# Antibody substitutions against endoribonuclease MazF4

Target, endoribonuclease MazF4 from Actinomycetes: MNRGMRSQAYQVDLGHGPKPWVILSNNSRNKNLDTVLAARITTTSKNAHIPTVVALTAADPLVGFALVDDIVQLYHEELTESLGALSAPTMQEISKALRIALP

Starting antibody Fv, numbered sequentially along each chain: VH: EVQLVQSGAEVKKPGASVKVSCKASGYTFTTAAMHWVRQAPGQGLEWIGYIIRASGEATYRRKFQGRVTMTADTSTSTVYMELSSLRSEDTAVYYCARRDFGSRSLEYWGQGTLVTVSS VL: DVQVTQSPSSLSASVGDRVTITCRSSQSLLSIKGRNPLSWYLHKPGKAPQLLIYEASNRASGVPDRFSGSGSGTDFTLTISSLQPEDFATYYCQQIFYRPRTFGQGTKVEIK

Modelled complex:
């Protein structure tokens, strides 16, 4: 399995300790560019009612909420530790949330 | 402050291998990668690849694929680059380098290791 | 591979001169976030390369104000406003947007 592909989650440390991120970008882009587009996964539930915040489920490899409207470019070298891949249903909810965040 | 200290100069014959070490010290960091760059005499800088310390996974420029192997020893904060089947054109100064979080560019460099390949 | 090509390959200048070096990328480096991941390095024989500029226009920590970077997309410029004796060196641009990342061929700045 190639690293840095859509639906995969990784620990990423941008200077404030490792945090989980999920890759959103398509795999053609992921293979050709030195970066991926990703959303942060957080443990905070205070914004869970917001349509662009997607709750992870028991089918996912970690607990938390994907902040789909806060998209960041991450370099492949920043993807340090694999946390597994999000489930197909969760990725479908993320796709719905992307349509809300990105017209 | 981050310091990168490399092993000493090496002289090798064609067909041999060389393994260069790069020990990191300084403030605690969780950087994903250590990069390797070389410069042959009279030539420009050439990016070789990087290794991600946490996973041990490496990415190599296609030109070096099959001849270069990068490894990491997290217990000693040391990374290694091994280049096999050496040729005279592999004579170069080899640098390890680490990027900075803010610049995302190679801000911290080792002192360089001269590798000379001659018969 | 995406190539970055520097111009000129070498130049002669005197202390105090304004020096301009260009770097042209074979493909646009302008990301969707409006950033240009193009770095400039200074390299002297016997020393490690030194980062001068990142993301086209940001000076790295400790780099003197006489160094500035500009440009976007495919065309980038490093400017040294008043050349100092320690600035005689070879300068390299590097793109870090496309795989594999690539350096320019270098620009040697020599004393006149």
């Amino acid at each position: 399995m190639n690293r840095g592909m859509r639906s995969q989650a990784y620990q990423v440390d941008l200077g404030h300790g490792p945090k989980p991120w999920v890759i959103l970008s398509n795999n053609s882009r992921n293979k050709n560019l030195d970066t991926v587009l990703a959303a942060r996964i957080t443990t905070t539930s205070k914004n869970a009612h917001i349509p662009t915040v997607v709750a992870l489920t028991a089918a996912d490899p970690l607990v938390g909420f994907a902040l789909v409207d806060d998209i960041v470019q991450l370099y492949h070298e920043e993807l340090t530790e694999s946390l597994g891949a999000l489930s197909a249903p969760t990725m479908q909810e993320i796709s719905k949330a992307l349509r809300i965040a990105l017209p | 402050e981050v310091q990168l200290v490399q092993s000493g100069a090496e002289v090798k014959k064609p067909g041999a291998s060389v393994k260069v070490s790069c020990k990191a010290s300084g403030y605690t960091f969780t950087t994903a990668a250590m990069h390797w760059v070389r410069q042959a005499p009279g030539q420009g800088l050439e990016w070789i690849g990087y290794i991600i310390r946490a996973s041990g996974e490496a990415t190599y420029r296609r030109k070096f694929q099959g001849r270069v192997t990068m490894t990491a020893d997290t217990s000693t904060s040391t990374v290694y680059m091994e280049l096999s089947s050496l040729r005279s054109e592999d004579t170069a100064v080899y640098y390890c380098a680490r990027r900075d979080f803010g610049s995302r560019s190679l801000e911290y460099w080792g002192q360089g290791t001269l590798v000379t390949v001659s018969s | 591979d995406v190539q970055v090509t520097q111009s000129p390959s070498s130049l002669s200048a005197s202390v105090g001169d304004r020096v301009t070096i260009t770097c042209r990328s074979s493909q646009s480096l302008l990301s969707i976030k409006g950033r240009n991941p193009l770095s400039w390095y200074l390299h002297k024989p016997g020393k490690a390369p030194q980062l001068l500029i990142y993301e086209a226009s940001n000076r790295a920590s400790g780099v003197p104000d006489r160094f500035s970077g500009s440009g976007s997309g495919t065309d980038f410029t490093l400017t040294i406003s008043s050349l100092q004796p320690e600035d005689f060196a070879t300068y390299y641009c590097q793109q870090i947007f496309y795989r594999p990342r690539t350096f320019g061929q270098g620009t040697k700045v020599e004393i006149k």

All structures and binding effects here are computed predictions, not measurements.

## 1. Heavy-chain Y50D + light-chain K33S

Heavy-chain Y50 rests against target E77, while light-chain K33 only grazes target I71, V72 and Q73. Is predicted binding worse or better with Y50D + K33S?

Result: Far worse, so the starting design remains the incumbent. The mutant cannot be placed reliably on the target. Replacing an aromatic ring with a negative charge beside target E77 is a plausible cause, though neither substitution is tested alone.

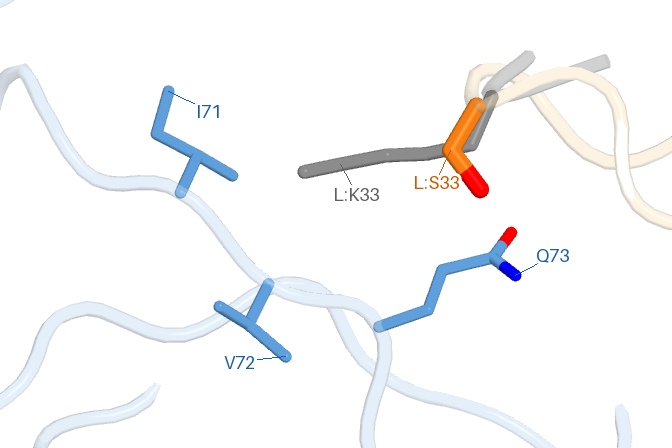
Light-chain K33S overlaid on the earlier design's pose near target I71, V72 and Q73, with the old side chain gray, the new one orange and target residues blue. Dashes in these pictures mark polar contacts in a single prediction; the text goes by what most predictions agree on, which may be fewer bonds.

## 2. Heavy-chain A32K + light-chain Y98N

Heavy-chain A32 brushes target T80, and light-chain Y98 lies against target L33. True or false: this mutant and the incumbent are predicted to bind about equally?

Result: False; the mutant is predicted to bind worse. Its position on the target is uncertain. Asparagine may cover the hydrophobic target L33 less well than tyrosine does, but the added lysine could also contribute.

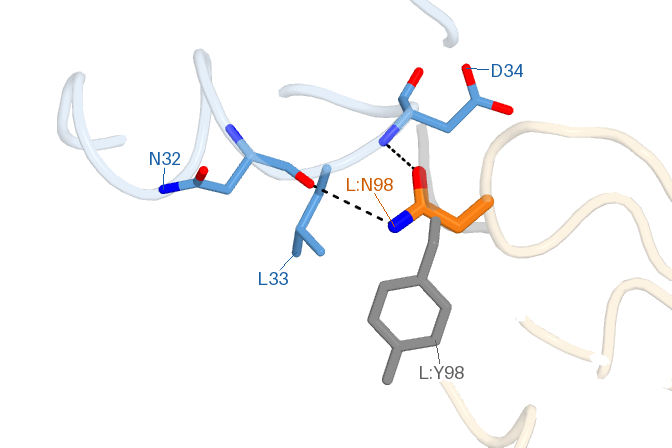
Light-chain Y98N beside target N32, L33 and D34.

## 3. Light-chain R101A

Light-chain R101 forms salt bridges with target D34 and E77. If we make R101A, do we lose affinity?

Result: Yes, predicted affinity falls. Alanine makes no lasting contact with the target. Heavy-chain R99 picks up a salt bridge to target D34 but gives up target E78, and heavy-chain E57 adds packing against target R3. The likely explanation is that this acidic patch now has too few positive partners.

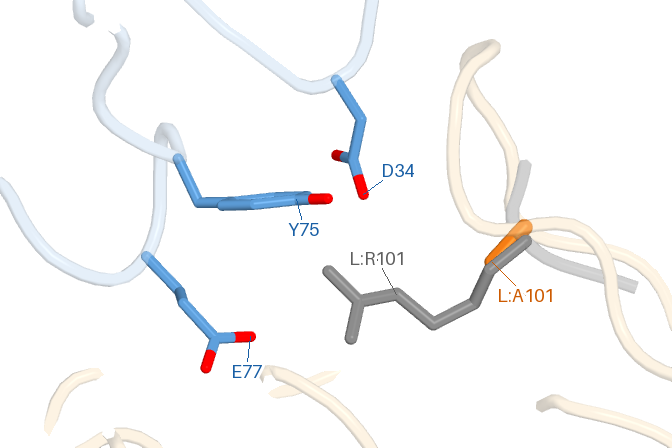
Light-chain R101A with target D34, Y75 and E77.

## 4. Heavy-chain R99K + light-chain R99S

Heavy-chain R99 packs and forms salt bridges with target E77 and E78. Light-chain R99 lies against target L33, D34 and H76, hydrogen-bonding to the last. Is this mutant likely to gain or lose affinity?

Result: It is predicted to gain affinity and becomes the incumbent. Heavy-chain K99 keeps both salt bridges, while the backbone of light-chain S99 hydrogen-bonds to that of target N32. Serine may let its loop settle closer, although the gain cannot be assigned to either substitution.

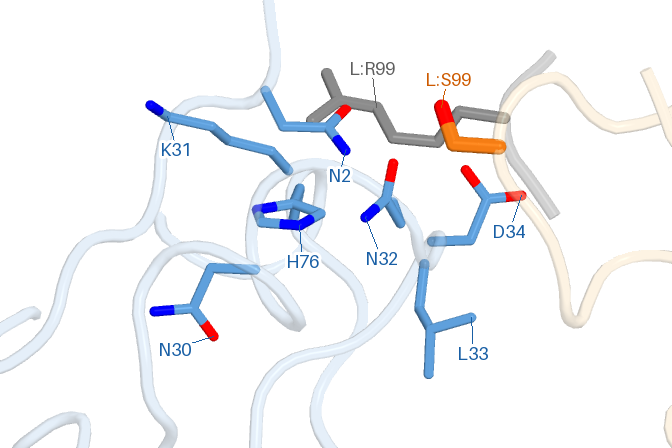
Light-chain R99S among target residues including N32, L33, D34 and H76.

## 5. Light-chain S99M

Light-chain S99 shares a backbone hydrogen bond with target N32. Is binding better after S99M, or not?

Result: Not better; it is predicted to be far worse, and no dependable bound arrangement emerges. Length alone is an unlikely explanation, since arginine fits here in the starting design. The site may instead prefer a polar side chain, which both serine and arginine provide.

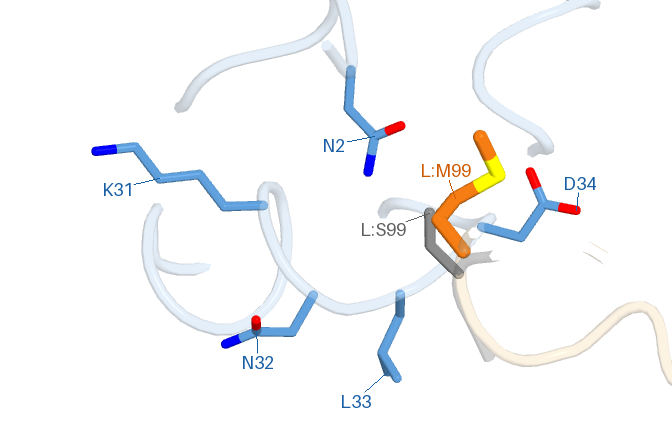
Light-chain S99M near target N2, N32, L33 and D34.

## 6. Heavy-chain R104K

Heavy-chain R104 presses against target Y75 and E78 and forms a salt bridge with the latter. Is predicted binding worse or better with R104K?

Result: Worse. Lysine retains the salt bridge and the contact with target Y75, but no longer packs against target E78. Heavy-chain K99 also loses its bridge to that glutamate. Charge alone seems insufficient: arginine's broad, flat guanidinium group may organize this cluster better.

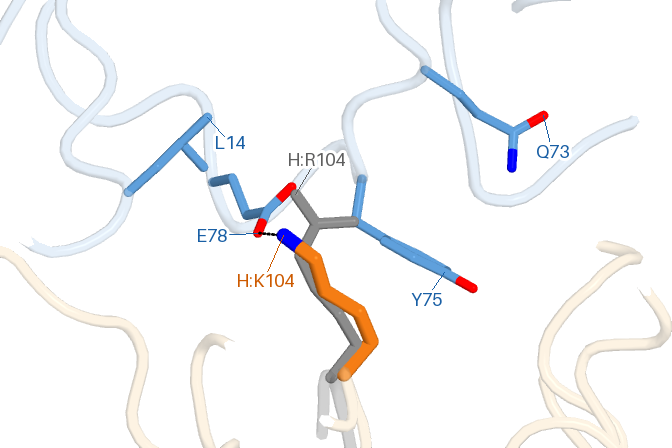
Heavy-chain R104K with target L14, Q73, Y75 and E78.

## 7. Heavy-chain I52H + F101H

Heavy-chain I52 contacts target R3 and E77, and heavy-chain F101 covers target D13, L14 and G15. True or false: I52H + F101H leaves predicted binding about the same?

Result: False; the mutant is predicted to bind far worse. Its contacts cannot be modelled with confidence. Both sites exchange a hydrophobic side chain for a more polar ring, which may spoil packing at either or both.

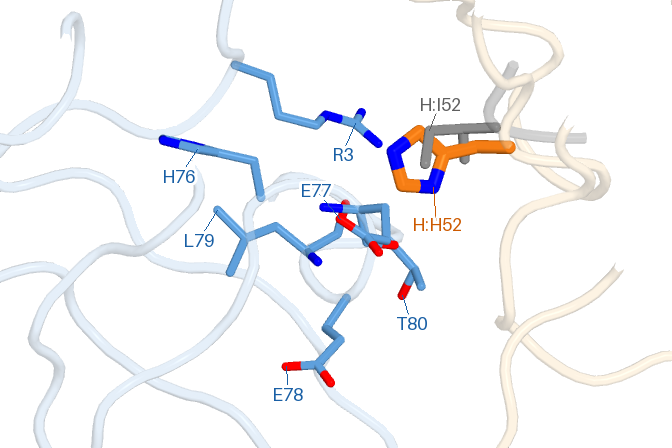
Heavy-chain I52H among target residues including R3, E77 and T80.

## 8. Heavy-chain F101L + light-chain I96F

Heavy-chain F101 lies over target D13, L14 and G15. Light-chain I96 meets target Y75 through packing and a backbone hydrogen bond. Do these substitutions cost affinity?

Result: No, predicted affinity is about the same, and the incumbent stays. Heavy-chain L101 touches only target L14, light-chain F96 keeps just the packing against target Y75, and heavy-chain K99 loses its bridge to target E78. Preserving the hydrophobic contacts may be enough, or the substitutions may offset each other.

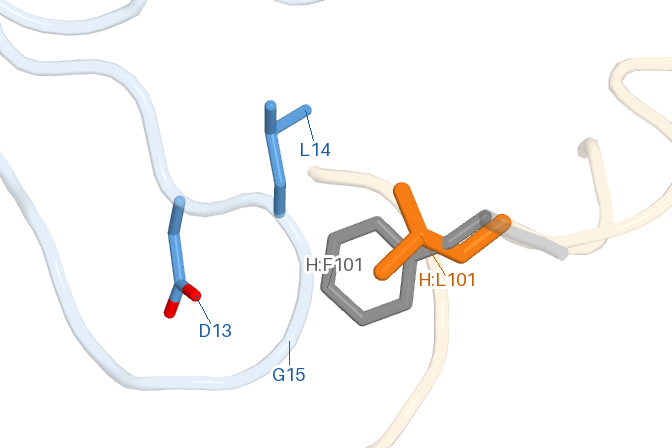
Heavy-chain F101L beside target D13, L14 and G15.

## 9. Heavy-chain F101Y + light-chain P37D

Heavy-chain F101 still covers target D13, L14 and G15, whereas light-chain P37 scarcely reaches target Y75. Should we expect this mutant to gain or lose affinity?

Result: A gain is predicted, and both substitutions carry forward. Light-chain D37 hydrogen-bonds to target Q73 and Y75, and heavy-chain Y101 rests on target L14 and G15. Heavy-chain R104 trades packing against target E78 for a hydrogen bond to the target Q73 backbone. The added hydrogen bonds plausibly help, though the tyrosine's share is unknown.

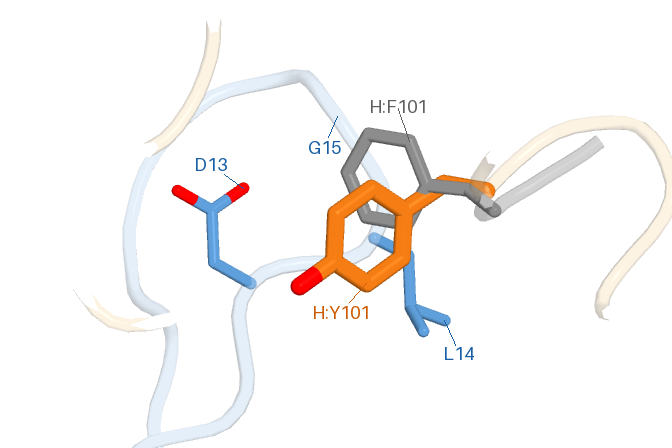
Heavy-chain F101Y beside target D13, L14 and G15.

## 10. Light-chain I32V + F97L

Light-chain I32 touches target L37. Light-chain F97 leans on target L33 and bonds backbone to backbone with target D34. True or false: mutant and incumbent bind about equally?

Result: False; the mutant is predicted to bind worse. Those contacts all persist, and light-chain S31 and S99 even gain hydrogen bonds to target Q73 and D34, respectively. The contacts therefore do not explain the loss; perhaps the smaller side chains bury less hydrophobic surface.

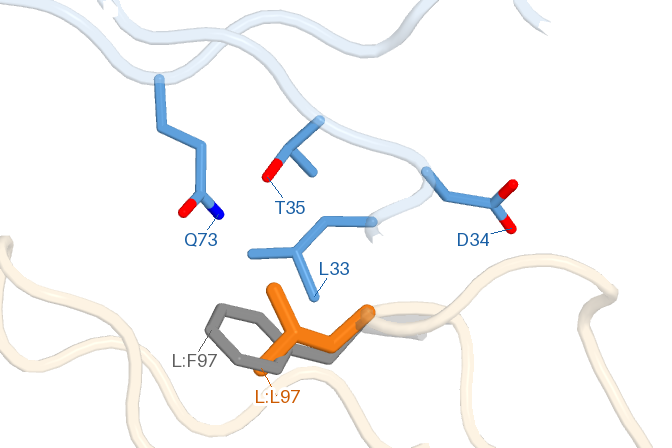
Light-chain F97L with target L33, D34, T35 and Q73.

## 11. Light-chain S31D + S99M

Light-chain S31 has only glancing contact with target Q73. Light-chain S99 now hydrogen-bonds to target N2 and the N32 backbone, and touches target L33. Is binding better after S31D + S99M, or not?

Result: It is not; predicted binding is far worse, with no trustworthy placement. S99M alone has a similar effect in mutant 5, so it probably suffices here, perhaps by removing a polar partner for target N2. The effect of S31D remains unresolved.

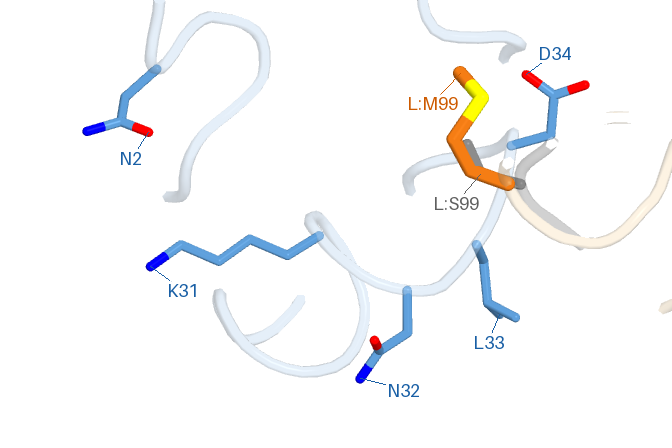
Light-chain S99M near target N2, K31, N32, L33 and D34.

## 12. Light-chain D37Y

Light-chain D37 hydrogen-bonds to target Q73 and Y75. Is predicted binding worse or better with D37Y?

Result: Worse. Tyrosine lies against both residues but hydrogen-bonds only to target Q73. Light-chain I32 loses contact with target L37, although light-chain S31 and S99 gain hydrogen bonds. A compact carboxylate seems to suit these two polar partners better than a bulky ring, which may also displace its own loop.

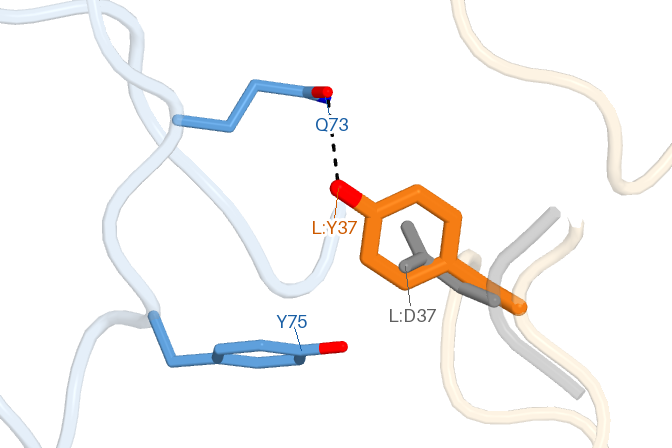
Light-chain D37Y beside target Q73 and Y75.

## 13. Light-chain I96W + F97T

Light-chain I96 sits against target Y75, while light-chain F97 contacts target L33 and the D34 backbone. If we make I96W + F97T, do we lose affinity?

Result: Yes, predicted affinity falls sharply, and the bound geometry is uncertain. Tryptophan may crowd target Y75, and threonine may leave target L33 poorly covered. The two effects cannot be separated.

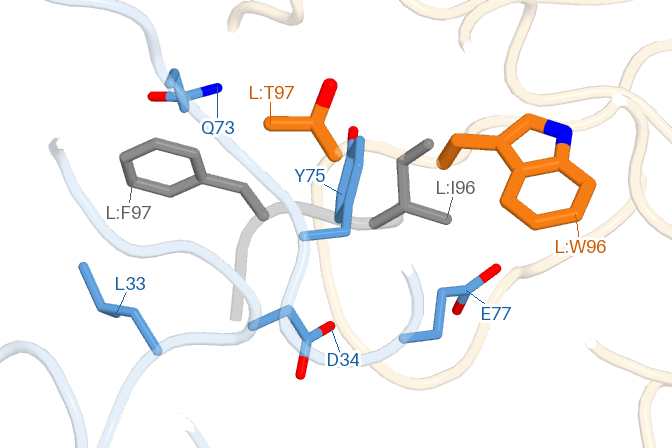
Light-chain I96W + F97T with target L33, D34, Q73, Y75 and E77.

## 14. Light-chain I32F

Light-chain I32 rests against target L37. Is the I32F mutant likely to gain or lose affinity?

Result: It is expected to gain affinity and replaces the incumbent. Phenylalanine keeps target L37 and also reaches target I71 and Q73, while light-chain S31 gains a hydrogen bond to that glutamine. The larger ring probably covers a hydrophobic patch that isoleucine only partly spans.

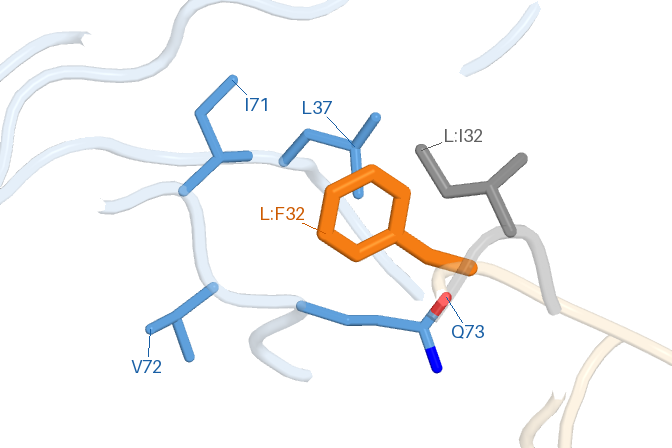
Light-chain I32F with target L37, I71, V72 and Q73.

## 15. Heavy-chain A33Y + K99M

Heavy-chain A33 abuts target E77, and heavy-chain K99 packs and forms salt bridges with target E77 and E78. Does A33Y + K99M improve binding, or not?

Result: It does not; predicted binding is far worse, and the incumbent stands. No reliable complex is obtained. Methionine cannot form the salt bridges, and tyrosine may be too large for alanine's space; either could account for the loss.

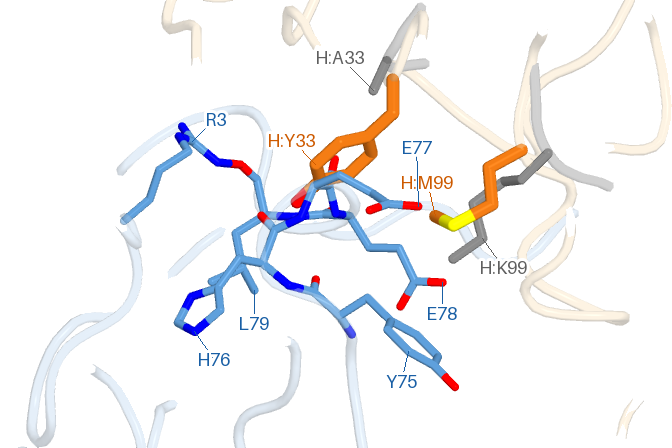
Heavy-chain A33Y + K99M overlaid on the earlier design's pose near target R3, Y75, E77 and E78.

## The resulting design

The best design overall is mutant 14, predicted to bind far better than the start. It carries heavy-chain R99K + F101Y and light-chain I32F + P37D + R99S.

Final sequence: VH: EVQLVQSGAEVKKPGASVKVSCKASGYTFTTAAMHWVRQAPGQGLEWIGYIIRASGEATYRRKFQGRVTMTADTSTSTVYMELSSLRSEDTAVYYCARKDYGSRSLEYWGQGTLVTVSS VL: DVQVTQSPSSLSASVGDRVTITCRSSQSLLSFKGRNDLSWYLHKPGKAPQLLIYEASNRASGVPDRFSGSGSGTDFTLTISSLQPEDFATYYCQQIFYSPRTFGQGTKVEIK

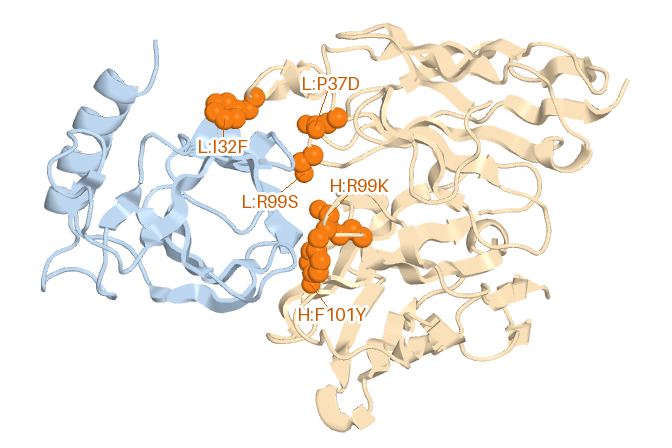
The final complex, with the target pale blue, the binder pale orange and side chains that differ from the start as orange spheres.

## What MazF4 wants from a binder

The predictions favor positive charges facing target D34, E77 and E78, supplied by heavy-chain K99, heavy-chain R104 and light-chain R101. At heavy-chain 104, arginine is preferred to lysine. Heavy-chain A33, H35, Y50 and I52 enclose target E77, while heavy-chain E57 pairs with target R3.

Around this charged center, the predictions favor hydrophobic cover, most clearly phenylalanine at light-chain 32 over target L37 and I71. Paired substitutions give less direct support for aromatic rings at light-chain 97 and 98 against target L33. They also suggest some latitude at heavy-chain 101 (tyrosine, phenylalanine or leucine) and light-chain 96 (isoleucine or phenylalanine). Small polar residues are favored at light-chain 37, where aspartate bonds to target Q73 and Y75, and at light-chain 99, where serine meets target N2 and N32.

The clearest things to avoid, by these predictions, are methionine at light-chain 99, tyrosine in place of light-chain D37, and removal of a positive partner from the acidic patch. Negative charge or extra bulk beside target E77 also looks unfavorable, as do polar replacements at the hydrophobic contacts, though that evidence comes only from combined substitutions.